Target: Phage-Barnase-EndoU-ColicinE5/D-RelE like nuclease 3 domain-containing protein, from Bacilli.

Target sequence: MELVIKIIGSISEDIKRKLGIKTDINNIIMSDGFIKHLEKRNHQNMYKYLDNVSDIIKNPDYIGVNPREKSASLEYVKLYEDNVLLGIKIDIKKDYFYIAIMHEISNLKLSQRIKNKRLIKFDKK

Starting minibinder sequence: GYTLEELLAMSPAESQDVMFEYEDEFEEFLKEEYGIDYDDFLTMEWDSDEEYESEENSPPGKIERKFFEYIAAQ

Predicted complex (target, then binder):
Amino acid sequence: MELVIKIIGSISEDIKRKLGIKTDINNIIMSDGFIKHLEKRNHQNMYKYLDNVSDIIKNPDYIGVNPREKSASLEYVKLYEDNVLLGIKIDIKKDYFYIAIMHEISNLKLSQRIKNKRLIKFDKK
Amino acid sequence: GYTLEELLAMSPAESQDVMFEYEDEFEEFLKEEYGIDYDDFLTMEWDSDEEYESEENSPPGKIERKFFEYIAAQ
Repeated sequence: MELVIKIIGSISEDIKRKLGIKTDINNIIMSDGFIKHLEKRNHQNMYKYLDNVSDIIKNPDYIGVNPREKSASLEYVKLYEDNVLLGIKIDIKKDYFYIAIMHEISNLKLSQRIKNKRLIKFDKK
Repeated sequence: GYTLEELLAMSPAESQDVMFEYEDEFEEFLKEEYGIDYDDFLTMEWDSDEEYESEENSPPGKIERKFFEYIAAQ
């Protein structure tokens, strides 16, 4: 199967170190299928942030690892008018990370994940 | 259409795109077979410490596998 993809950013070494990620894989891609999925869901709050995905990857406000996933599964959160969460997963076979999830996260749930150390504040120096 | 062999040989990123391609069918499948909607599937909670050694064997992974079997049989 041949995916139509676009490289939308990369995971920085600083973030890898902070999250304990042990891989040489850097690139993060977004597929056409994911874009069509966002359009189709008709919960359009996230589709309007599609042009911001690169910014979220470069300058997240919070980062973490999803504890429910045995493989490397990352969470990046950016605080706009809506709180945007990107779920990012690894594809070792393709040698890249890919955007798997993009949805709103409530302030309550965000606070809970920070309190539980699932998400930590990211300050790019 | 895809064969089951093709679906099971896909990488995670490829599997995700197939699920997006068949999203309407998957939503109907979830309702008919499990009595849940797509949002319920996406937010499904389970205990990752028990018997599940990989995502494939998790509750959502098993549902996805059953769905692949379903669409491959069509």

All structures and outcomes below are computed by a structural model and, although plausible, have not been checked by experiment.

## Mutant 1

With Asp17Glu+Leu42Glu in the binder, predicted affinity is much higher than for the starting design. Residue 17, in helix 2, keeps its packing against target Leu3 and its hydrogen bond to Ser31. In helix 3, Leu42 has no stable partner, whereas Glu42 hydrogen-bonds to target His37. Binder Asp39, Glu51 and Tyr52 also gain contacts with target His43, Lys70 and Arg68, respectively. The His37 bond may contribute, but the mutations are not separated. This mutant becomes the reference, the design on which new mutants are built and against which they are compared.

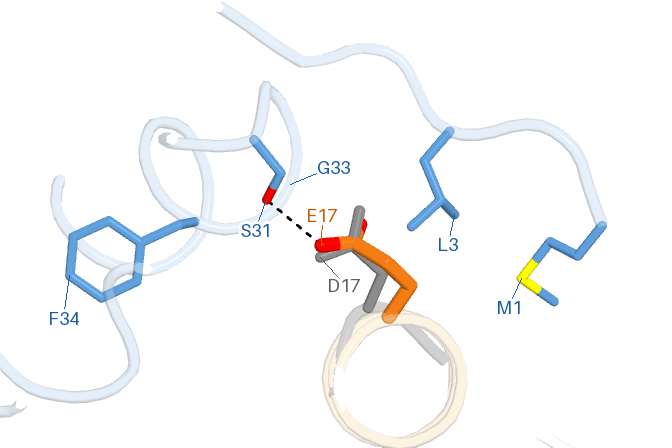
Asp17Glu, with the old side chain in gray, the new one in orange and target residues, including Leu3 and Ser31, in blue. These views use one predicted model apiece and draw its polar contacts as dashes; the text goes by what most predictions agree on, which may be fewer bonds.

## Mutant 2

The modelled interface deteriorates with Ala13Phe+Glu42Leu. Phe13, in helix 2, retains alanine's contacts with target Asp91, Tyr96 and Tyr98 and also reaches Leu3, Ile5, Ile29 and Ser31. Leu42 forfeits the bond to target His37. Either the ring fits poorly or its extra packing fails to offset that loss.

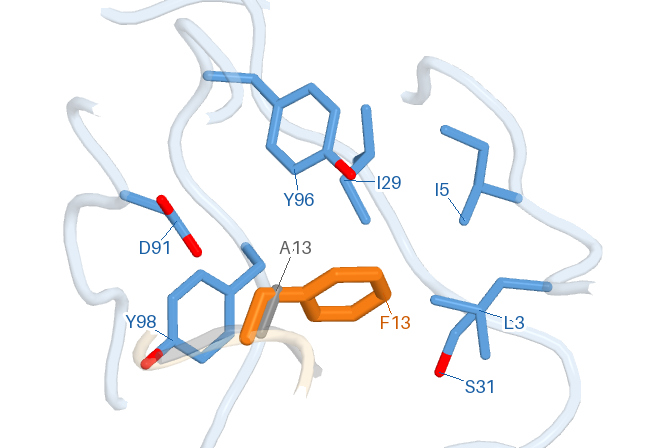
Ala13Phe among target Leu3, Ile5, Ile29, Asp91, Tyr96 and Tyr98.

## Mutant 3

Glu17His+Glu23Asp leaves predicted affinity about the same, and the reference stands. His17 lies against target Met1 and Leu3 but lacks the bond to Ser31. Asp23, in helix 2, preserves the links to target His37 and Arg41 and adds a salt bridge to Lys40. The effects may cancel, or both may be small.

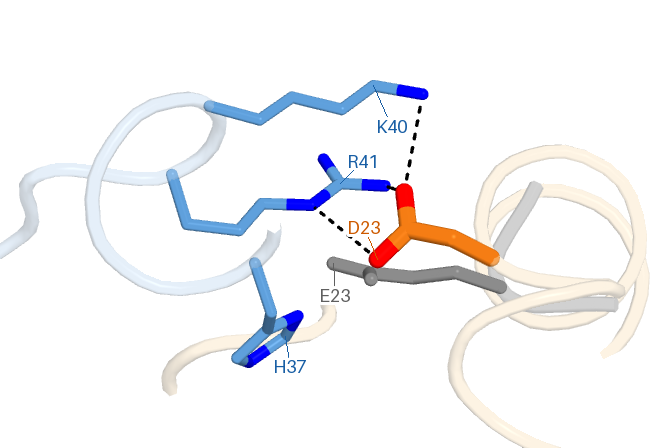
Glu23Asp beside target His37, Lys40 and Arg41.

## Mutant 4

Predicted affinity is lower for Ser11Ala+Ala13Ser+Glu23Leu+Glu51Asp. Loop residue 11 loses its hydrogen bond to target Asp91, while the Ser13 hydroxyl bonds to target Asp91 and Tyr96. Leu23 trades polar links to target His37 and Arg41 for packing on His37 and Lys40. Asp51 forms a salt bridge with target Lys70, which Glu51 merely touches. The polar contacts lost may matter more than those gained.

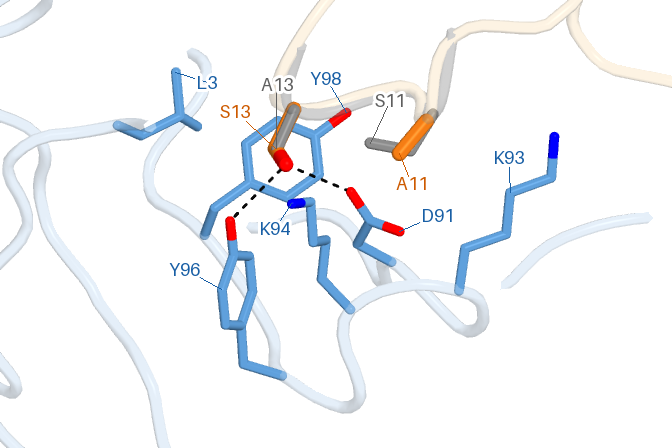
Ser11Ala+Ala13Ser near target Asp91, Lys93, Lys94 and Tyr96.

## Mutant 5

With Glu17Asp+Phe20Met+Glu27Met+Tyr52Asn, the modelled interface deteriorates. Asp17 keeps the contacts of Glu17. Further along helix 2, Met20 meets target Phe34 and His37 but, unlike the flat ring it replaces, misses Gly33. Met27 gives up a salt bridge to target Arg41, and loop residue 52 disengages from target Arg68 and Glu69. Any of these losses could contribute.

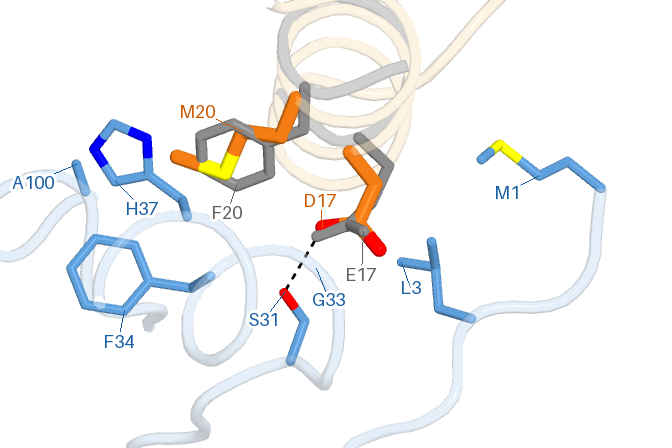
Glu17Asp+Phe20Met with target Leu3, Ser31, Gly33, Phe34 and His37.

## Mutant 6

Phe20Tyr+Glu27Lys+Glu42Leu+Thr43Val has little effect on predicted affinity and is not retained. Tyr20 covers the same target residues as phenylalanine, and Val43, like threonine, rests on target His103. Leu42 replaces the hydrogen bond to target His37 with packing. Binder residues 23 and 27 lose their salt bridges to target Arg41, so the contacts do not readily explain the neutral result.

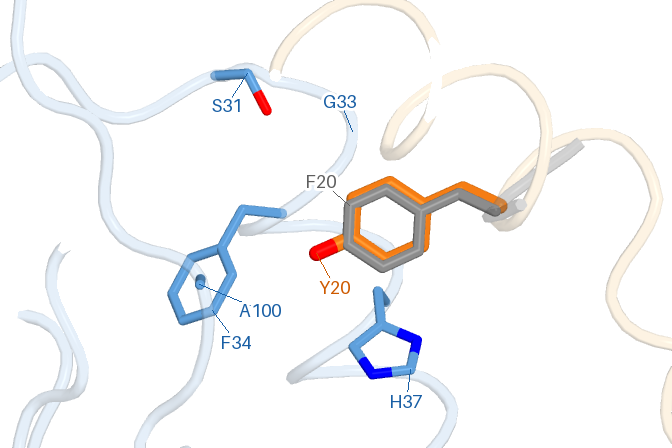
Phe20Tyr against target Gly33, Phe34 and His37.

## Mutant 7

Ala13Thr+Phe20Tyr+Glu42Leu+Glu51Asp gives lower predicted affinity. Thr13 adds hydrogen bonds to target Asp91 and Tyr96 but no longer packs against Asp91 or Tyr98, while Tyr20 preserves the ring contacts. Leu42 only grazes target His37, and Asp51 leaves target Lys70. As in mutant 4, a hydroxyl at position 13 does not rescue the combination.

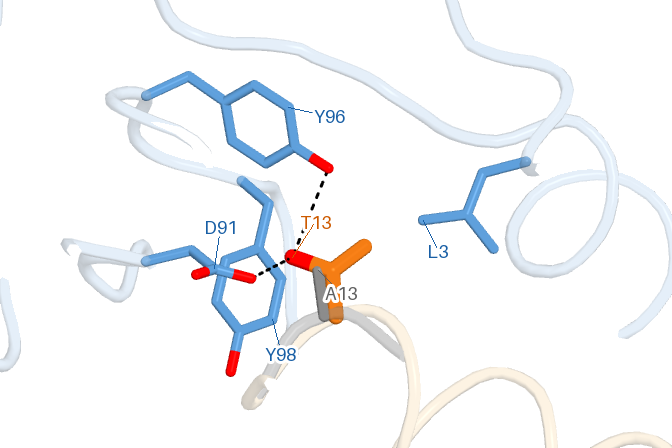
Ala13Thr among target Leu3, Asp91, Tyr96 and Tyr98.

## Mutant 8

For Met10Leu+Glu42Leu, the modelled interface deteriorates. Met10, in the loop before helix 2, lies against target Met1, which the shorter, branched leucine scarcely reaches. Leu42 contacts target His43 instead of bonding to His37. Either change could be responsible.

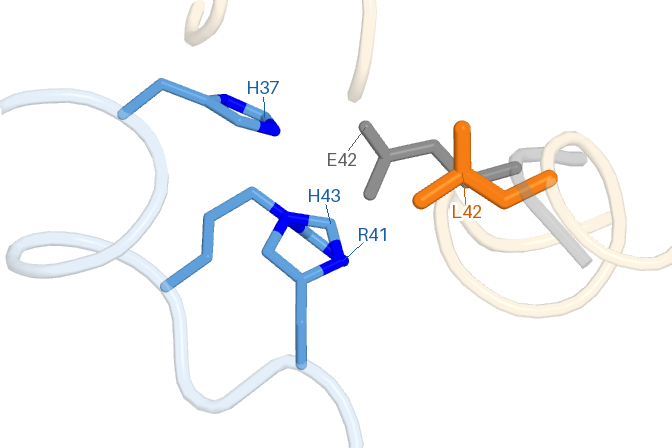
Glu42Leu near target His37, Arg41 and His43.

## Mutant 9

Predicted affinity is lower with Met10Ile+Asp24Trp. Ile10 loses touch with target Met1, and Trp24, in helix 2, removes a salt bridge to target Lys40 without finding another partner. A large hydrophobic ring appears to be a poor substitute for an acid facing lysine, although its effect is not isolated.

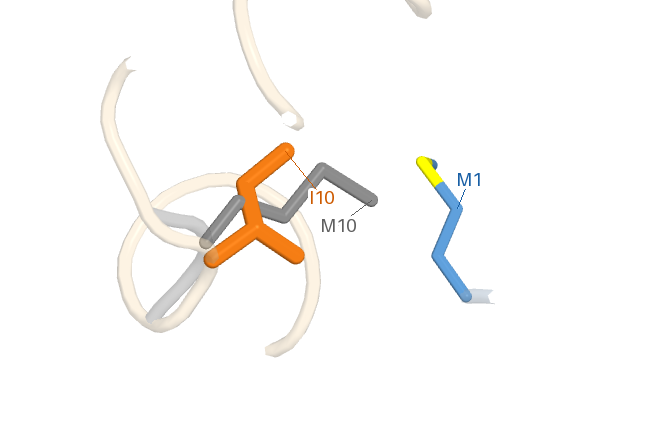
Met10Ile beside target Met1.

## Mutant 10

Phe20Tyr+Glu42Leu lowers predicted affinity. Tyr20 keeps its packing and adds a hydrogen bond to the backbone of target Ala100. Leu42 loses the bond to target His37 and only brushes Ile101 and His103, making it the likelier cause. The same pair is tolerated in mutant 6, so its cost seems to depend on context.

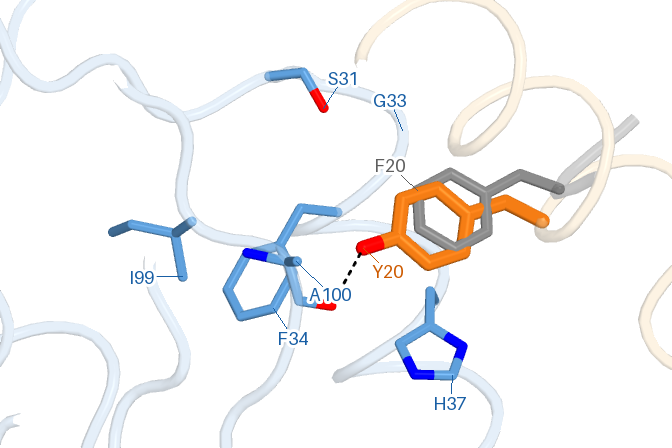
Phe20Tyr with target Gly33, Phe34, His37 and Ala100.

## Mutant 11

The modelled interface improves with Asn57Asp+Ser58Trp, which becomes the reference. Neither loop position has a lasting target contact beforehand. Trp58 now lies against target Arg68, an arrangement that suits an aromatic ring and a cationic side chain. Asp57 has no direct partner, although its charge may complement the basic target surface. Their contributions cannot be separated.

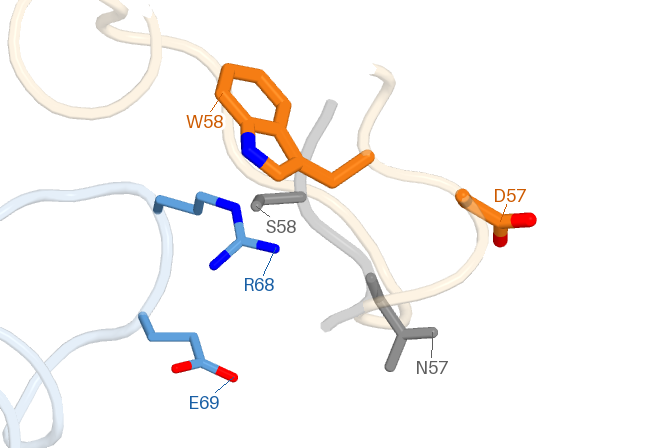
Asn57Asp+Ser58Trp with target Arg68 and Glu69.

## Mutant 12

Predicted affinity is essentially unchanged by Met19Leu+Glu64Arg, and neither mutation is kept. Residue 19 stays out of contact, while Arg64, in helix 4, brings a positive charge near target Lys89. Binder Trp58 also parts from target Arg68 at no evident net cost, suggesting that this packing is dispensable.

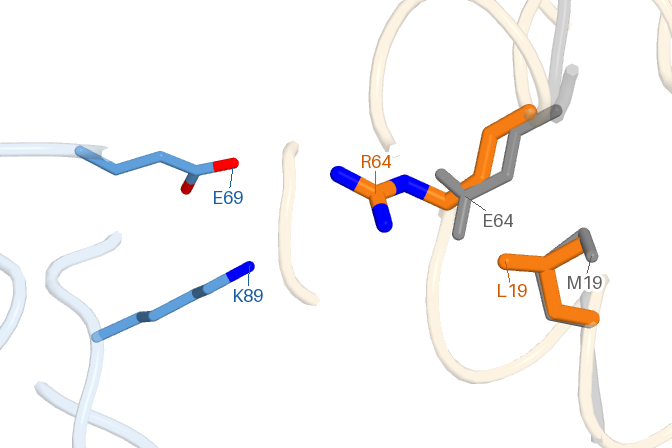
Met19Leu+Glu64Arg with target Glu69 and Lys89.

## Mutant 13

With Glu42Leu+Ala73Ser, predicted affinity is lower. Leu42 touches target His37 but loses the hydrogen bond to it and the packing on Ile101. Binder Glu23 also loses its salt bridge to target Arg41. Because residue 73, in helix 4, has no stable target contact in either form, the result points to a preference for glutamate at position 42.

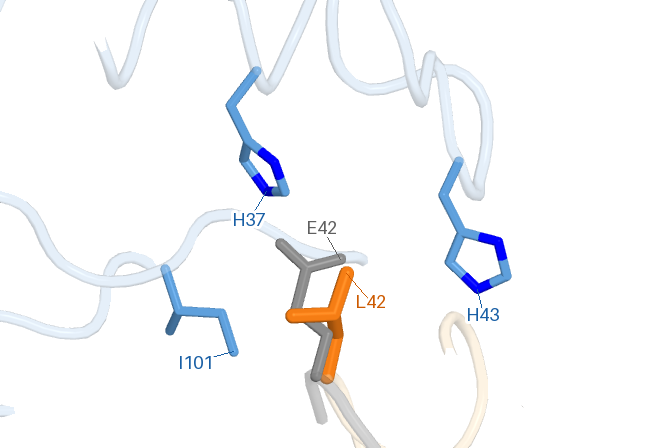
Glu42Leu beside target His37, His43 and Ile101.

## Mutant 14

Tyr38Arg+Asp47Ser makes the modelled interface deteriorate sharply. Tyr38, in helix 3, rests on target His37 and Arg41, whereas Arg38 leaves the histidine and sets a like charge beside the arginine. Ser47 loses a salt bridge to target Lys109, and binder Glu42 and Thr43 lose contacts as well. Repulsion may unsettle this helix, although either mutation could contribute.

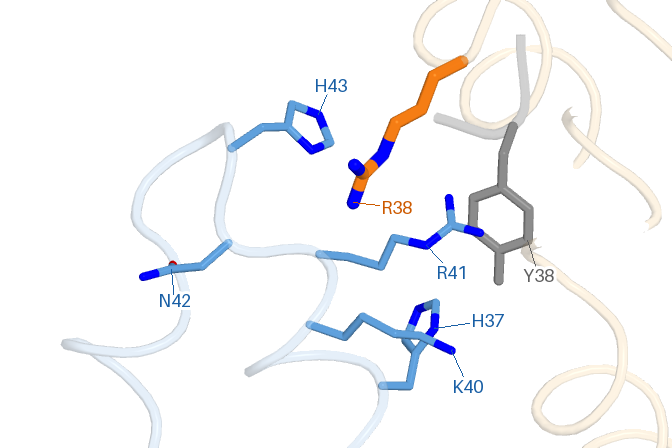
Tyr38Arg near target His37, Lys40 and Arg41.

## Mutant 15

Predicted affinity is higher for Phe26Leu+Asp47Glu+Trp58Ser+Glu64Arg, and all four mutations enter the reference. Residue 47, in helix 3, exchanges its salt bridge to target Lys109 for a hydrogen bond from its backbone to target Arg113. Ser58 hydrogen-bonds to target Arg68 in place of tryptophan's packing. Residues 26 and 64 have no persistent target contact before or after. The contacts do not single out a cause.

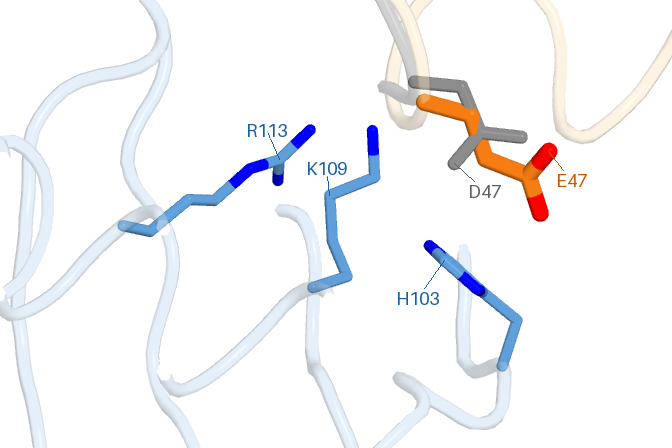
Asp47Glu with target His103, Lys109 and Arg113.

## Mutant 16

Glu32Lys+Met44Ala leaves the modelled interface comparable to the reference, which is kept. These positions, in helices 2 and 3, do not engage the target with either side chain, which probably explains their tolerance.

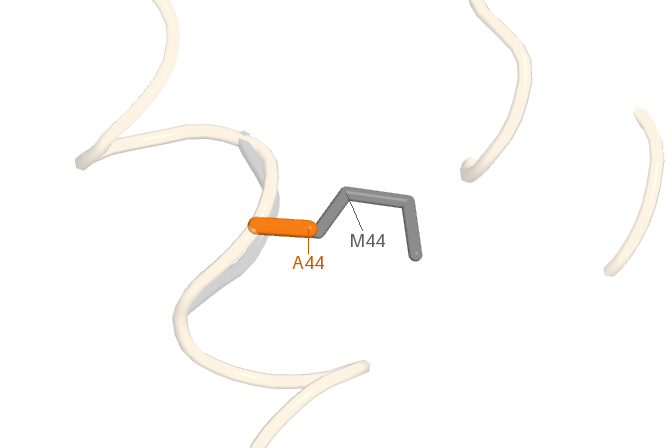
Met44Ala, with no target residue near enough to be drawn.

## Mutant 17

For Glu17Arg+Glu27Asp, predicted affinity is much lower. Arg17 still touches target Leu3 but loses the bond to Ser31, while Asp27 maintains the salt bridge to target Arg41. Binder Asp39 and Glu42 lose their polar links to target Arg41 and His37, respectively. Since His17 also lacks the Ser31 bond in the neutral mutant 3, arginine's length or charge is a likelier cause than that loss alone. A cost from Asp27 is not excluded.

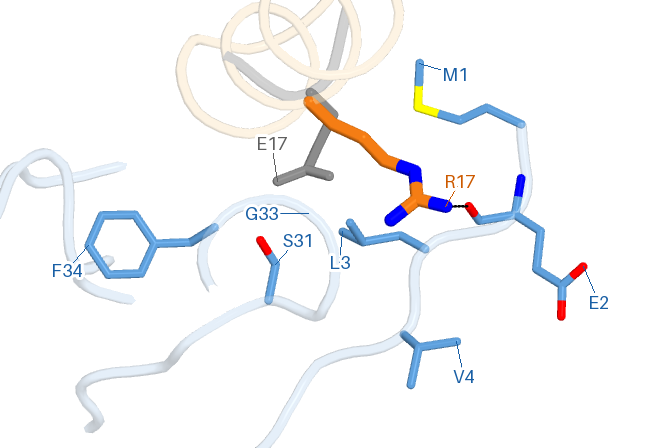
Glu17Arg among target Met1, Leu3, Ser31 and Phe34.

## Final design and target preferences

The best design is mutant 15, with much higher predicted affinity than the start. It carries Asp17Glu+Phe26Leu+Leu42Glu+Asp47Glu+Asn57Asp+Glu64Arg, position 58 having returned to serine.

Final sequence: GYTLEELLAMSPAESQEVMFEYEDELEEFLKEEYGIDYDDFETMEWESDEEYESEEDSPPGKIRRKFFEYIAAQ

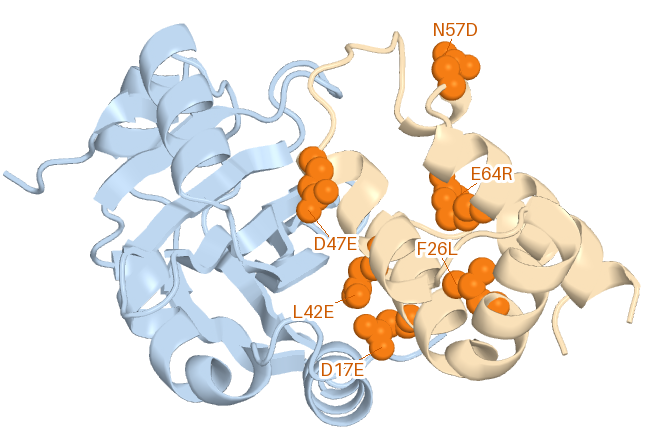
The final complex, with the target in pale blue, the binder in pale orange and side chains that differ from the start as orange spheres.

The predictions favor an acidic binder face around target His37, Lys40 and Arg41. Glutamate at binder position 42 has the best support, accompanied by acids at 23, 24, 27 and 39 and aromatic rings at 20 and 38. Near the start of helix 2, they favor keeping Met10 against target Met1, Ser11 bonded to target Asp91, a small Ala13 beside target Tyr96 and Tyr98, and an acid at 17 facing target Ser31.

Further along the binder, Trp46 packs into a broad target patch that includes Lys89, Ile101 and His103, and Asp49 pairs with target Arg113 and Arg118, although neither position is varied. Serine and tryptophan at 58 can each engage target Arg68.

The predictions disfavor combinations that put arginine at 17 or 38, branch residue 10, enlarge residue 13, or place hydrophobic side chains at 23, 24 or, in most contexts, 42. Because every mutant carries several mutations, these single-position preferences remain inferences.